Fitting a nanobody to a hydrogenase maturation protease

The site on this hydrogenase maturation protease posed a mixed chemical problem. Its helices offered greasy side chains next to lysines, while neighboring loops offered backbone groups for hydrogen bonding. A binder had to cover the grease without burying polar groups unpartnered.

Target sequence: MKEENNFNIFIIGIGNENRKDDAIGIKVISVLEKMALSGVQLIKIQDDITDLLNLWANARLVILIDAVISDNPPGTIIRIDANDLSSFKSIKTTSTHSLSIINLIQLAKILGTLPEKLIFYGIEIKNKDLGFGIDEKVEKSIKKLVSQILLEINQISYSSLKPKGWLFVSHMP

Starting nanobody: QVQLVESGGGLVQAGGSLRLSCAASGSLEDALMLGWYRQAPGKQRELVAAIYVVGFIKYADSVKGRFTLSRDNAKNTVYLQMNSLKPEDTAVYYCNVFEEEDYWGQGTQVTVSS

Here is the predicted structure of the unmutated complex.
């Protein structure tokens, strides 16, 4: 019998709310929490990501969201499928968490515990100094990212299982 | 900021139909989520139906198959067609638009008599 607390879809925001743009992963989760989503577990992580190995081992979809620092303009969204690790080589500079996340994904691959699909979303940031507030260009990326996350969820749902209450609707008058 | 005005509520006998409308003062194209909530006396506000930014529609289990949510972007209007109404559908229905903040209408009363 299927357990009620087994989520097939995890969306995990990683960041530090006390470090300006480095709060972006947490902010995205806060937005998603307001959207009445079901069949999806929303997780905010600041410090310890090691428990993710056990959490995601049986997941259909895991979406990780974290700030990155590289040569891209602030607000740039970088999507990496973890099953294509060659894409991780393009990330030269990462936030305080991204190196740990990449190592964790590589460890999960060695252990054979990667979820069916794991997508990393990096959001290019400008400022991670102490304080509050997210740069306007970084904050504008939230709507684009939320839209992409909803598309990821829909594609998984149509392939085998739908989140409870979700229907696909044509955008026609 | 967006102002929302609901209409179409009223008194109807069980099995009847009503169509709620929610007119927005501005464009709904930037909304992450929009739709309808309801609140019966002594209960918490609950989601009835929502359209998400990518076009997904979610219905509460209690209304699925009976209610249909739609939108007209040219008129900045959201509609809720309510068929096969039951006394337990009696509530104040609120239009909601979520962008960066939640925007709420004043609510429209729907009363379903047996």
């Amino acid at each position: 019998m299927k357990e009620e607390n087994n989520f097939n879809i995890f969306i995990i925001g990683i960041g530090n709310e006390n470090r300006k743009d480095d709060a972006i992963g947490i902010k995205v989760i806060s937005v998603l929490e307001k959207m009445a989503l079901s069949g999806v577990q929303l997780i905010k992580i600041q410090d310890d990501i090691t428990d993710l190995l056990n959490l995601w081992a049986n997941a259909r979809l895991v979406i990780l969201i974290d700030a990155v620092i590289s040569d891209n303009p602030p607000g740039t969204i970088i999507r990496i499928d973890a099953n294509d690790l060659s894409s991780f080589k393009s990330i030269k500079t990462t936030s305080t968490h991204s190196l740990s996340i990449i190592n964790l994904i590589q460890l999960a691959k060695i252990l054979g515990t990667l979820p069916e699909k794991l997508i990393f979303y990096g959001i290019e940031i400008k400022n991670k100094d102490l304080g509050f507030g997210i740069d306007e260009k970084v904050e504008k990326s939230i709507k684009k990212l939320v839209s992409q996350i909803l598309l990821e969820i829909n594609q998984i749902s149509y392939s085998s299982l739908k989140p409870k209450g979700w229907l696909f609707v044509s955008h026609m008058p | 900021q967006v102002q929302l005005v609901e209409s179409g509520g009223g008194l109807v006998q069980a099995g009847g139909s009503l169509r709620l409308s929610c007119a927005a003062s501005g464009s709904l194209e930037d909304a992450l989520m929009l739709g309808w909530y309801r609140q019966a006396p002594g209960k918490q506000r609950e989601l009835v139906a929502a359209i998400y930014v990518v076009g997904f529609i979610k219905y509460a289990d209690s209304v699925k198959g009976r209610f249909t949510l739609s939108r007209d972007n040219a008129k900045n209007t959201v509609y809720l067609q309510m068929n096969s109404l039951k006394p337990e559908d009696t509530a104040v229905y609120y239009c909601n638009v979520f962008e960066e903040e939640d925007y709420w209408g004043q609510g429209t009363q729907v009363t379903v008599s047996s």

All structures and outcomes here came from model predictions, and none was measured in an experiment. Residues are numbered sequentially along each chain, not by an antibody scheme. Every substitution was in the nanobody, and each step was compared with the parent sequence, the best design up to that point.

1. The first step changed F to I at position 56 and K to Q at 58, both in CDR2. F56 had rested on target L150, N154 and F168, while K58 hydrogen-bonded to A36 and S38. Predicted binding was enhanced, and this became the parent sequence. I56 traded F168 for W166, Q58 added a bond to the target's S38 backbone, and binder Y59 gained one to G165, although Y52 lost its bond to A36. A closer fit to the loops may explain the gain.

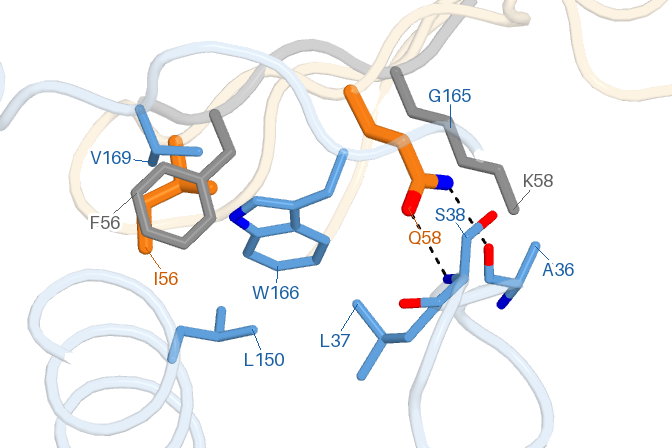
F to I at 56 and K to Q at 58 near target A36, S38, L150 and W166, with old side chains gray, new ones orange and target residues blue. The close-ups each come from a single predicted structure, whose polar contacts are dashed; only those that persist from model to model count as bonds in the text.

2. Next came E to A at position 29, Q to N at 58 and F to Y at 98. E29 had no steady partner, Q58 bonded to target A36 and S38, and F98 covered target V31, K34 and M35. Predicted affinity was maintained, and the parent sequence stayed. Y98 kept the same partners and A29 grazed target K143. The shorter N58 gave up its hydrogen bonds and leaned on W166.

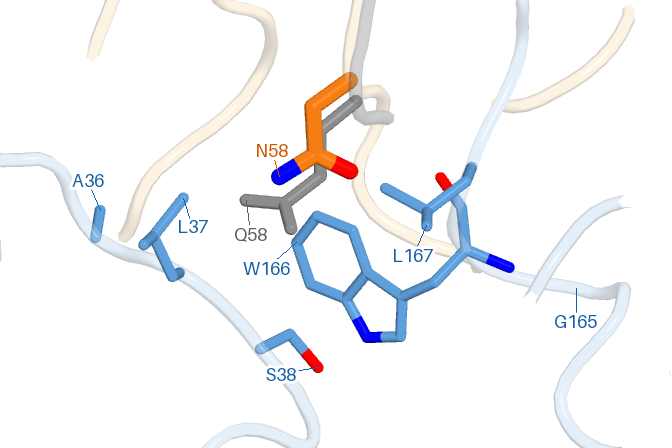
Q to N at 58 near target A36, S38 and W166.

3. This step combined L to V at position 32, V to Q at 53 and Y to W at 59. L32 had touched target M35 and K143, V53 touched S147, and Y59 held G165 and L167. The set weakened modelled binding. The nanobody docked differently, with all three new residues only brushing the target, perhaps because the original packing no longer fitted.

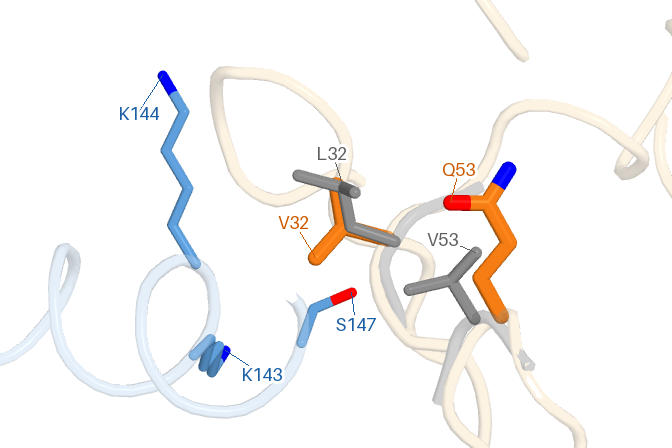
L to V at 32 and V to Q at 53, superimposed near target K143, K144 and S147.

4. Here L became D at position 32, V became M at 54 and G became M at 55. L32 had lain against target M35 and K143, V54 against S147 and L151, and G55 just reached M172. Predicted binding was greatly diminished. D32 formed a salt bridge with target K144 and M54 met N154, but the pose shifted and binder M33 and Y52 lost contacts around M35 and L37. The new charge pair apparently could not replace that packing.

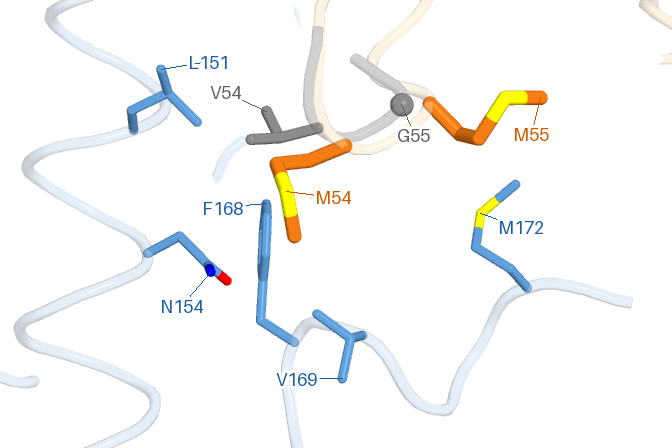
V to M at 54 and G to M at 55, superimposed near target L151, N154 and M172.

5. The substitutions were M to A at position 33, Q to K at 58 and F to Y at 98. M33 and F98 had both touched target M35, and Q58 bonded to A36 and S38. Predicted affinity worsened sharply, and no reliable complex emerged. Since K58 and Y98 had each appeared in docked designs, the loss of M33's bulk was the leading suspect.

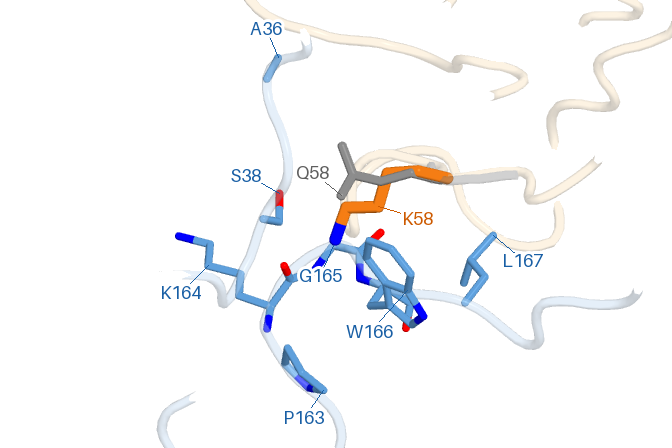
Q to K at 58, superimposed near target A36, S38 and G165.

6. This variant carried D to N at position 30, I to Y at 56 and Y to W at 59. D30's backbone had bonded to target K143, I56 touched L150, N154 and W166, and Y59 held G165 and L167. Together they greatly weakened computed binding. The nanobody could not be placed with confidence, so no contacts were available to explain why.

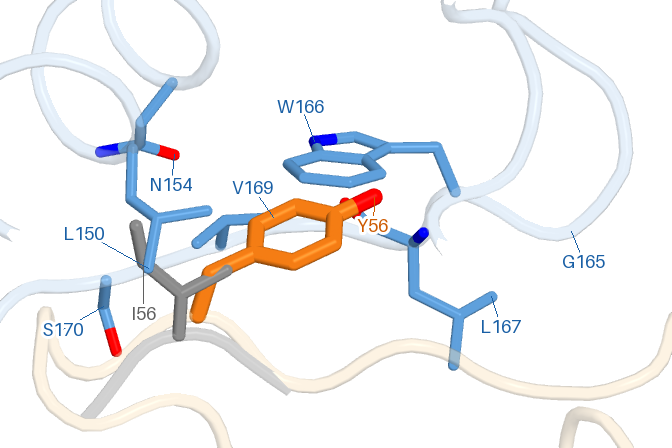
I to Y at 56, superimposed near target L150, N154 and W166.

7. Here D changed to M at position 30, Q to E at 58 and Y to F at 59. The old residues had hydrogen-bonded to target K143, to A36 and S38, and to G165, respectively. Predicted binding was much diminished, with the docking uncertain. Glutamate cannot donate a side-chain hydrogen bond as glutamine does, which may have contributed.

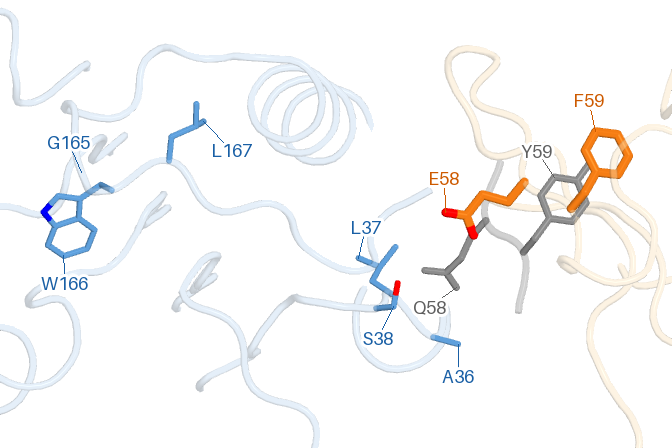
Q to E at 58 and Y to F at 59 near target A36, S38, G165 and L167.

8. The next set was V to I at position 53, F to Y at 98 and D to E at 102. V53 had touched target S147, F98 covered V31, K34 and M35, and D102 had no lasting contact. Predicted affinity improved, and all three entered the parent sequence. I53 now reached target K143 too, Y98 kept its patch, and E102 lay against K34. Extra reach toward both lysines plausibly helped, though no substitution was tested alone.

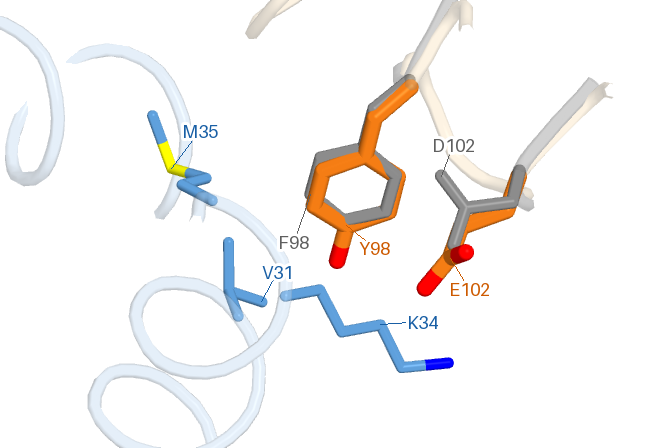
F to Y at 98 and D to E at 102 beside target V31, K34 and M35.

9. This step paired L to I at position 28, which had no steady contact, with E to Q at 102, which had rested on target K34. The pair left modelled binding about as it was, and neither was kept. I28 stayed unengaged, while Q102 bonded to the backbone of K34, suggesting that a charge was not essential there.

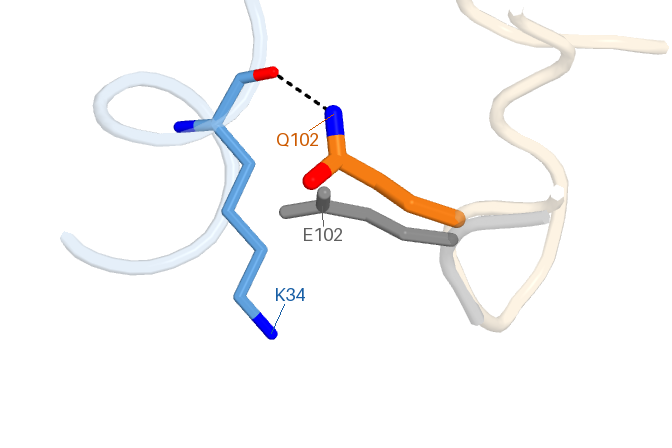
E to Q at 102 beside target K34.

10. Here E became A at position 29, M became I at 33 and Q became R at 58. E29 had been free, M33 touched target M35, and Q58 bonded to A36 and S38. Predicted binding was severely diminished, and no dependable pose was found. A29 had been tolerated in step 2, pointing toward the branched I33, the bulky R58 or both.

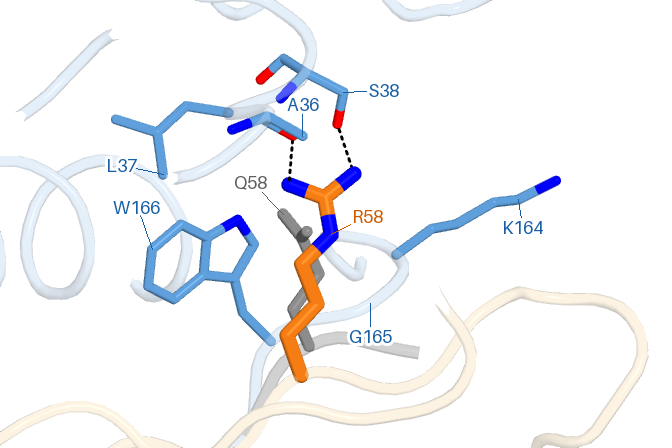
Q to R at 58 near target A36, L37 and S38.

11. The substitutions were D to N at position 30, L to F at 32 and E to D at 102. D30 had bonded to target K143, L32 nestled among M35, K143 and V146, and E102 touched K34. Predicted affinity fell steeply, leaving no credible docking. A ring may have crowded the space L32 filled, though N30 had also featured in step 6.

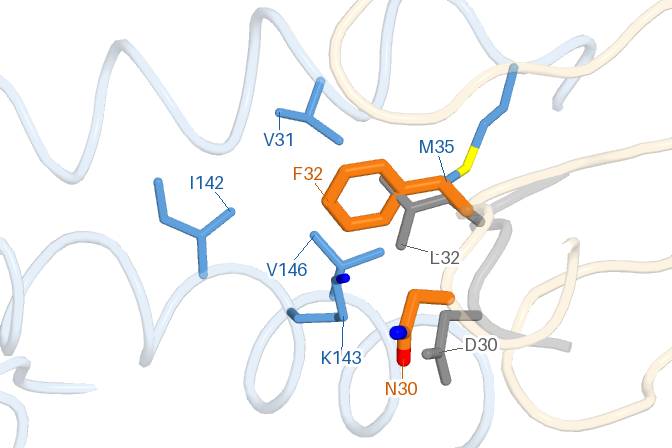
L to F at 32 and D to N at 30 near target M35, K143 and V146.

12. This step changed G to I at position 55 and Y to N at 59. G55 had skimmed target S170, while Y59 held G165 and L167. The pair greatly weakened computed binding. I55 reached target M172, but N59 hardly met the loop. Binder I53 slid from K143 toward L150 and L151, and V54 lost S147 and L151, hinting that a side chain at 55 disturbed CDR2.

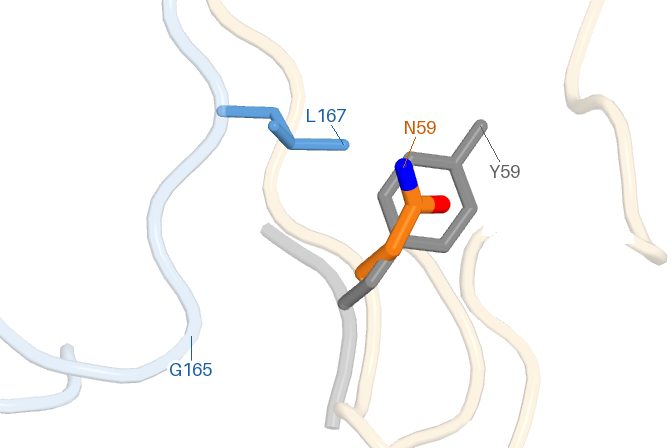
Y to N at 59 beside target G165 and L167.

13. Here Y became R at position 52, I became M at 53 and Y became R at 98. Y52 had covered target M35, L37 and L150, I53 touched K143 and S147, and Y98 covered V31, K34 and M35. Predicted binding was drastically diminished, with no trustworthy pose. Two positive charges probably suited this greasy, lysine-flanked surface poorly.

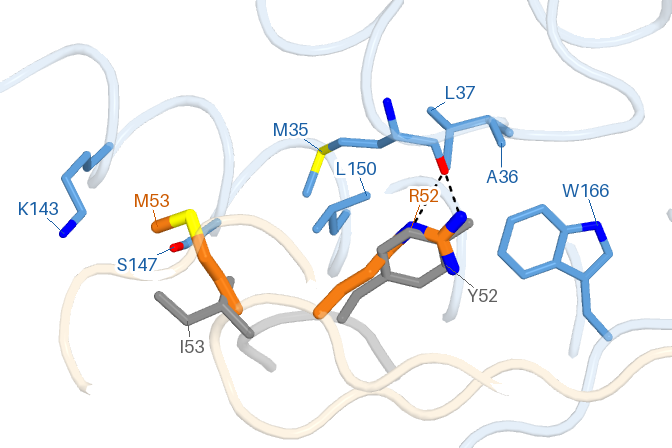
Y to R at 52 and I to M at 53 near target M35, L37, S147 and L150.

14. Next came A to V at position 31, I to Y at 57 and E to D at 99. Of these, only I57 had steadily engaged the target, touching V169 and pairing backbones with L167. Predicted affinity improved, giving a new parent sequence. Y57 spanned target V169 and H171, D99 formed a salt bridge with K143, and binder V31 made no steady contact. The ring and the charge pair may have outweighed the loss of the backbone pairing, L32's contact with M35 and one Q58 bond to S38.

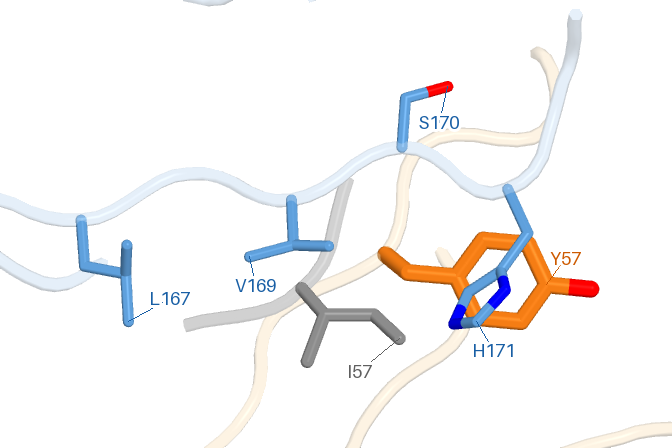
I to Y at 57 near target L167, V169 and H171.

15. This variant had I to V at position 56, Y to E at 57 and Y to A at 59. I56 had touched target L150, N154 and F168, Y57 lay on V169 and H171, and Y59 grazed L167. The set left modelled binding essentially as it was, and the parent sequence stood. V56 touched N154 and W166, while E57 and A59 paired backbones with L167 and G165, perhaps offsetting the lost packing.

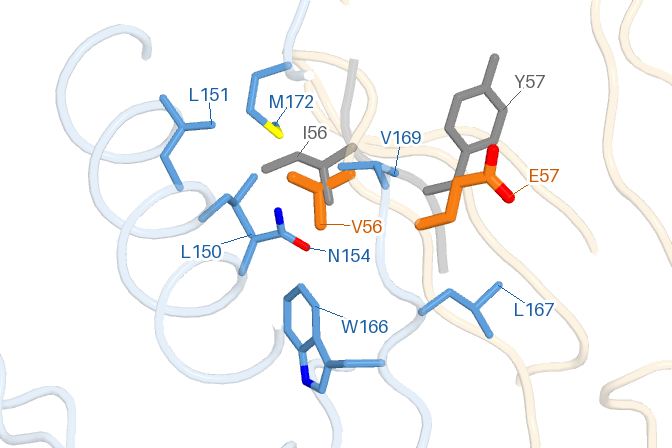
I to V at 56 and Y to E at 57 near target N154, W166 and L167.

16. Here Y was replaced by S at position 57, by T at 59 and by N at 98. These rings had met target V169 and H171, L167, and V31, K34 and M35, respectively. Predicted binding was diminished. S57 and T59 made the backbone bonds seen in step 15, but N98 only bonded to the K34 backbone, and binder E100 approached the like-charged target E139. Losing the ring at 98 seemed the likeliest cost.

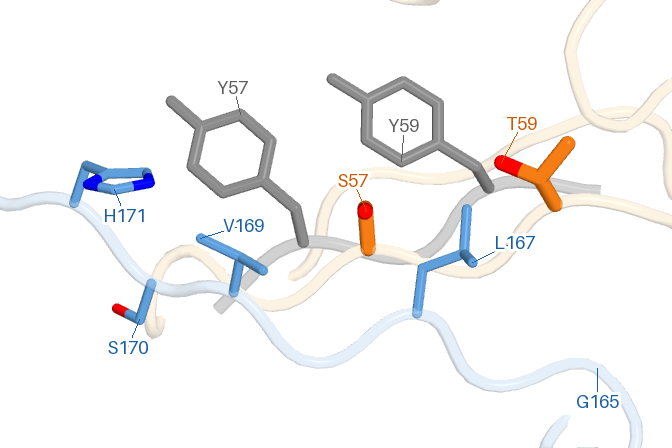
Y to S at 57 and Y to T at 59 near target G165, L167 and V169.

17. This step paired L to A at position 32, which had packed against target K143 and V146, with G to Y at 55, which had no steady partner. Predicted affinity worsened greatly, and the docking became unreliable. A cavity at 32 or a strained turn at 55 could have been responsible.

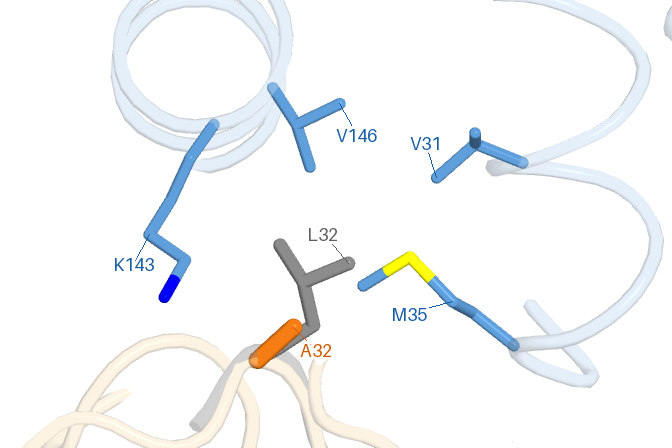
L to A at 32, superimposed near target K143 and V146.

The best design came from step 14 and carried the substitutions of steps 1, 8 and 14. Its modelled interface was confident, and its predicted binding was far better than the start's.

Final nanobody: QVQLVESGGGLVQAGGSLRLSCAASGSLEDVLMLGWYRQAPGKQRELVAAIYIVGIYQYADSVKGRFTLSRDNAKNTVYLQMNSLKPEDTAVYYCNVYDEEEYWGQGTQVTVSS

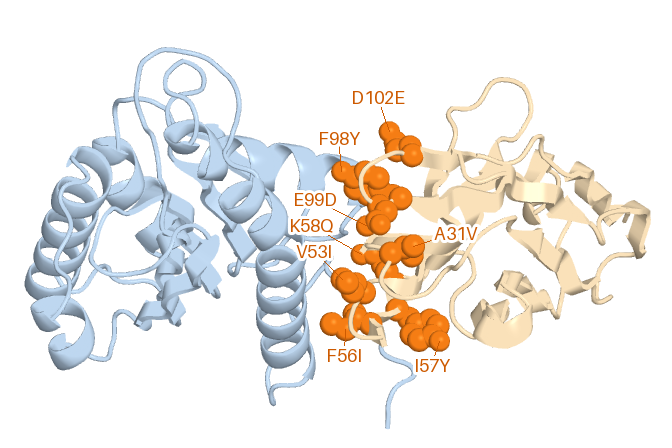
The final complex, with the target pale blue, the binder pale orange and side chains differing from the start as orange spheres.

The predictions favored nonpolar cover for the target's helices: binder M33, Y52 and an aromatic at 98 around M35, L32 against K143 and V146, and compact aliphatic residues at 53, 54 and 56 along the helix running from K143 to N154. They favored neutral Q58 for hydrogen bonding to the A36 and S38 backbone, and acids at 99 and 102 facing K143 and K34, though Q also served at 102. Positions 57 and 59 were more forgiving, meeting the target's C-terminal loop through either ring packing or backbone bonds.

Every variant that replaced D30, L32, M33 or G55 fared worse, as did those swapping Q58 for a charged residue or placing arginines at 52 and 98. Those substitutions always came with others, so the predictions argue for avoiding them without showing which was at fault.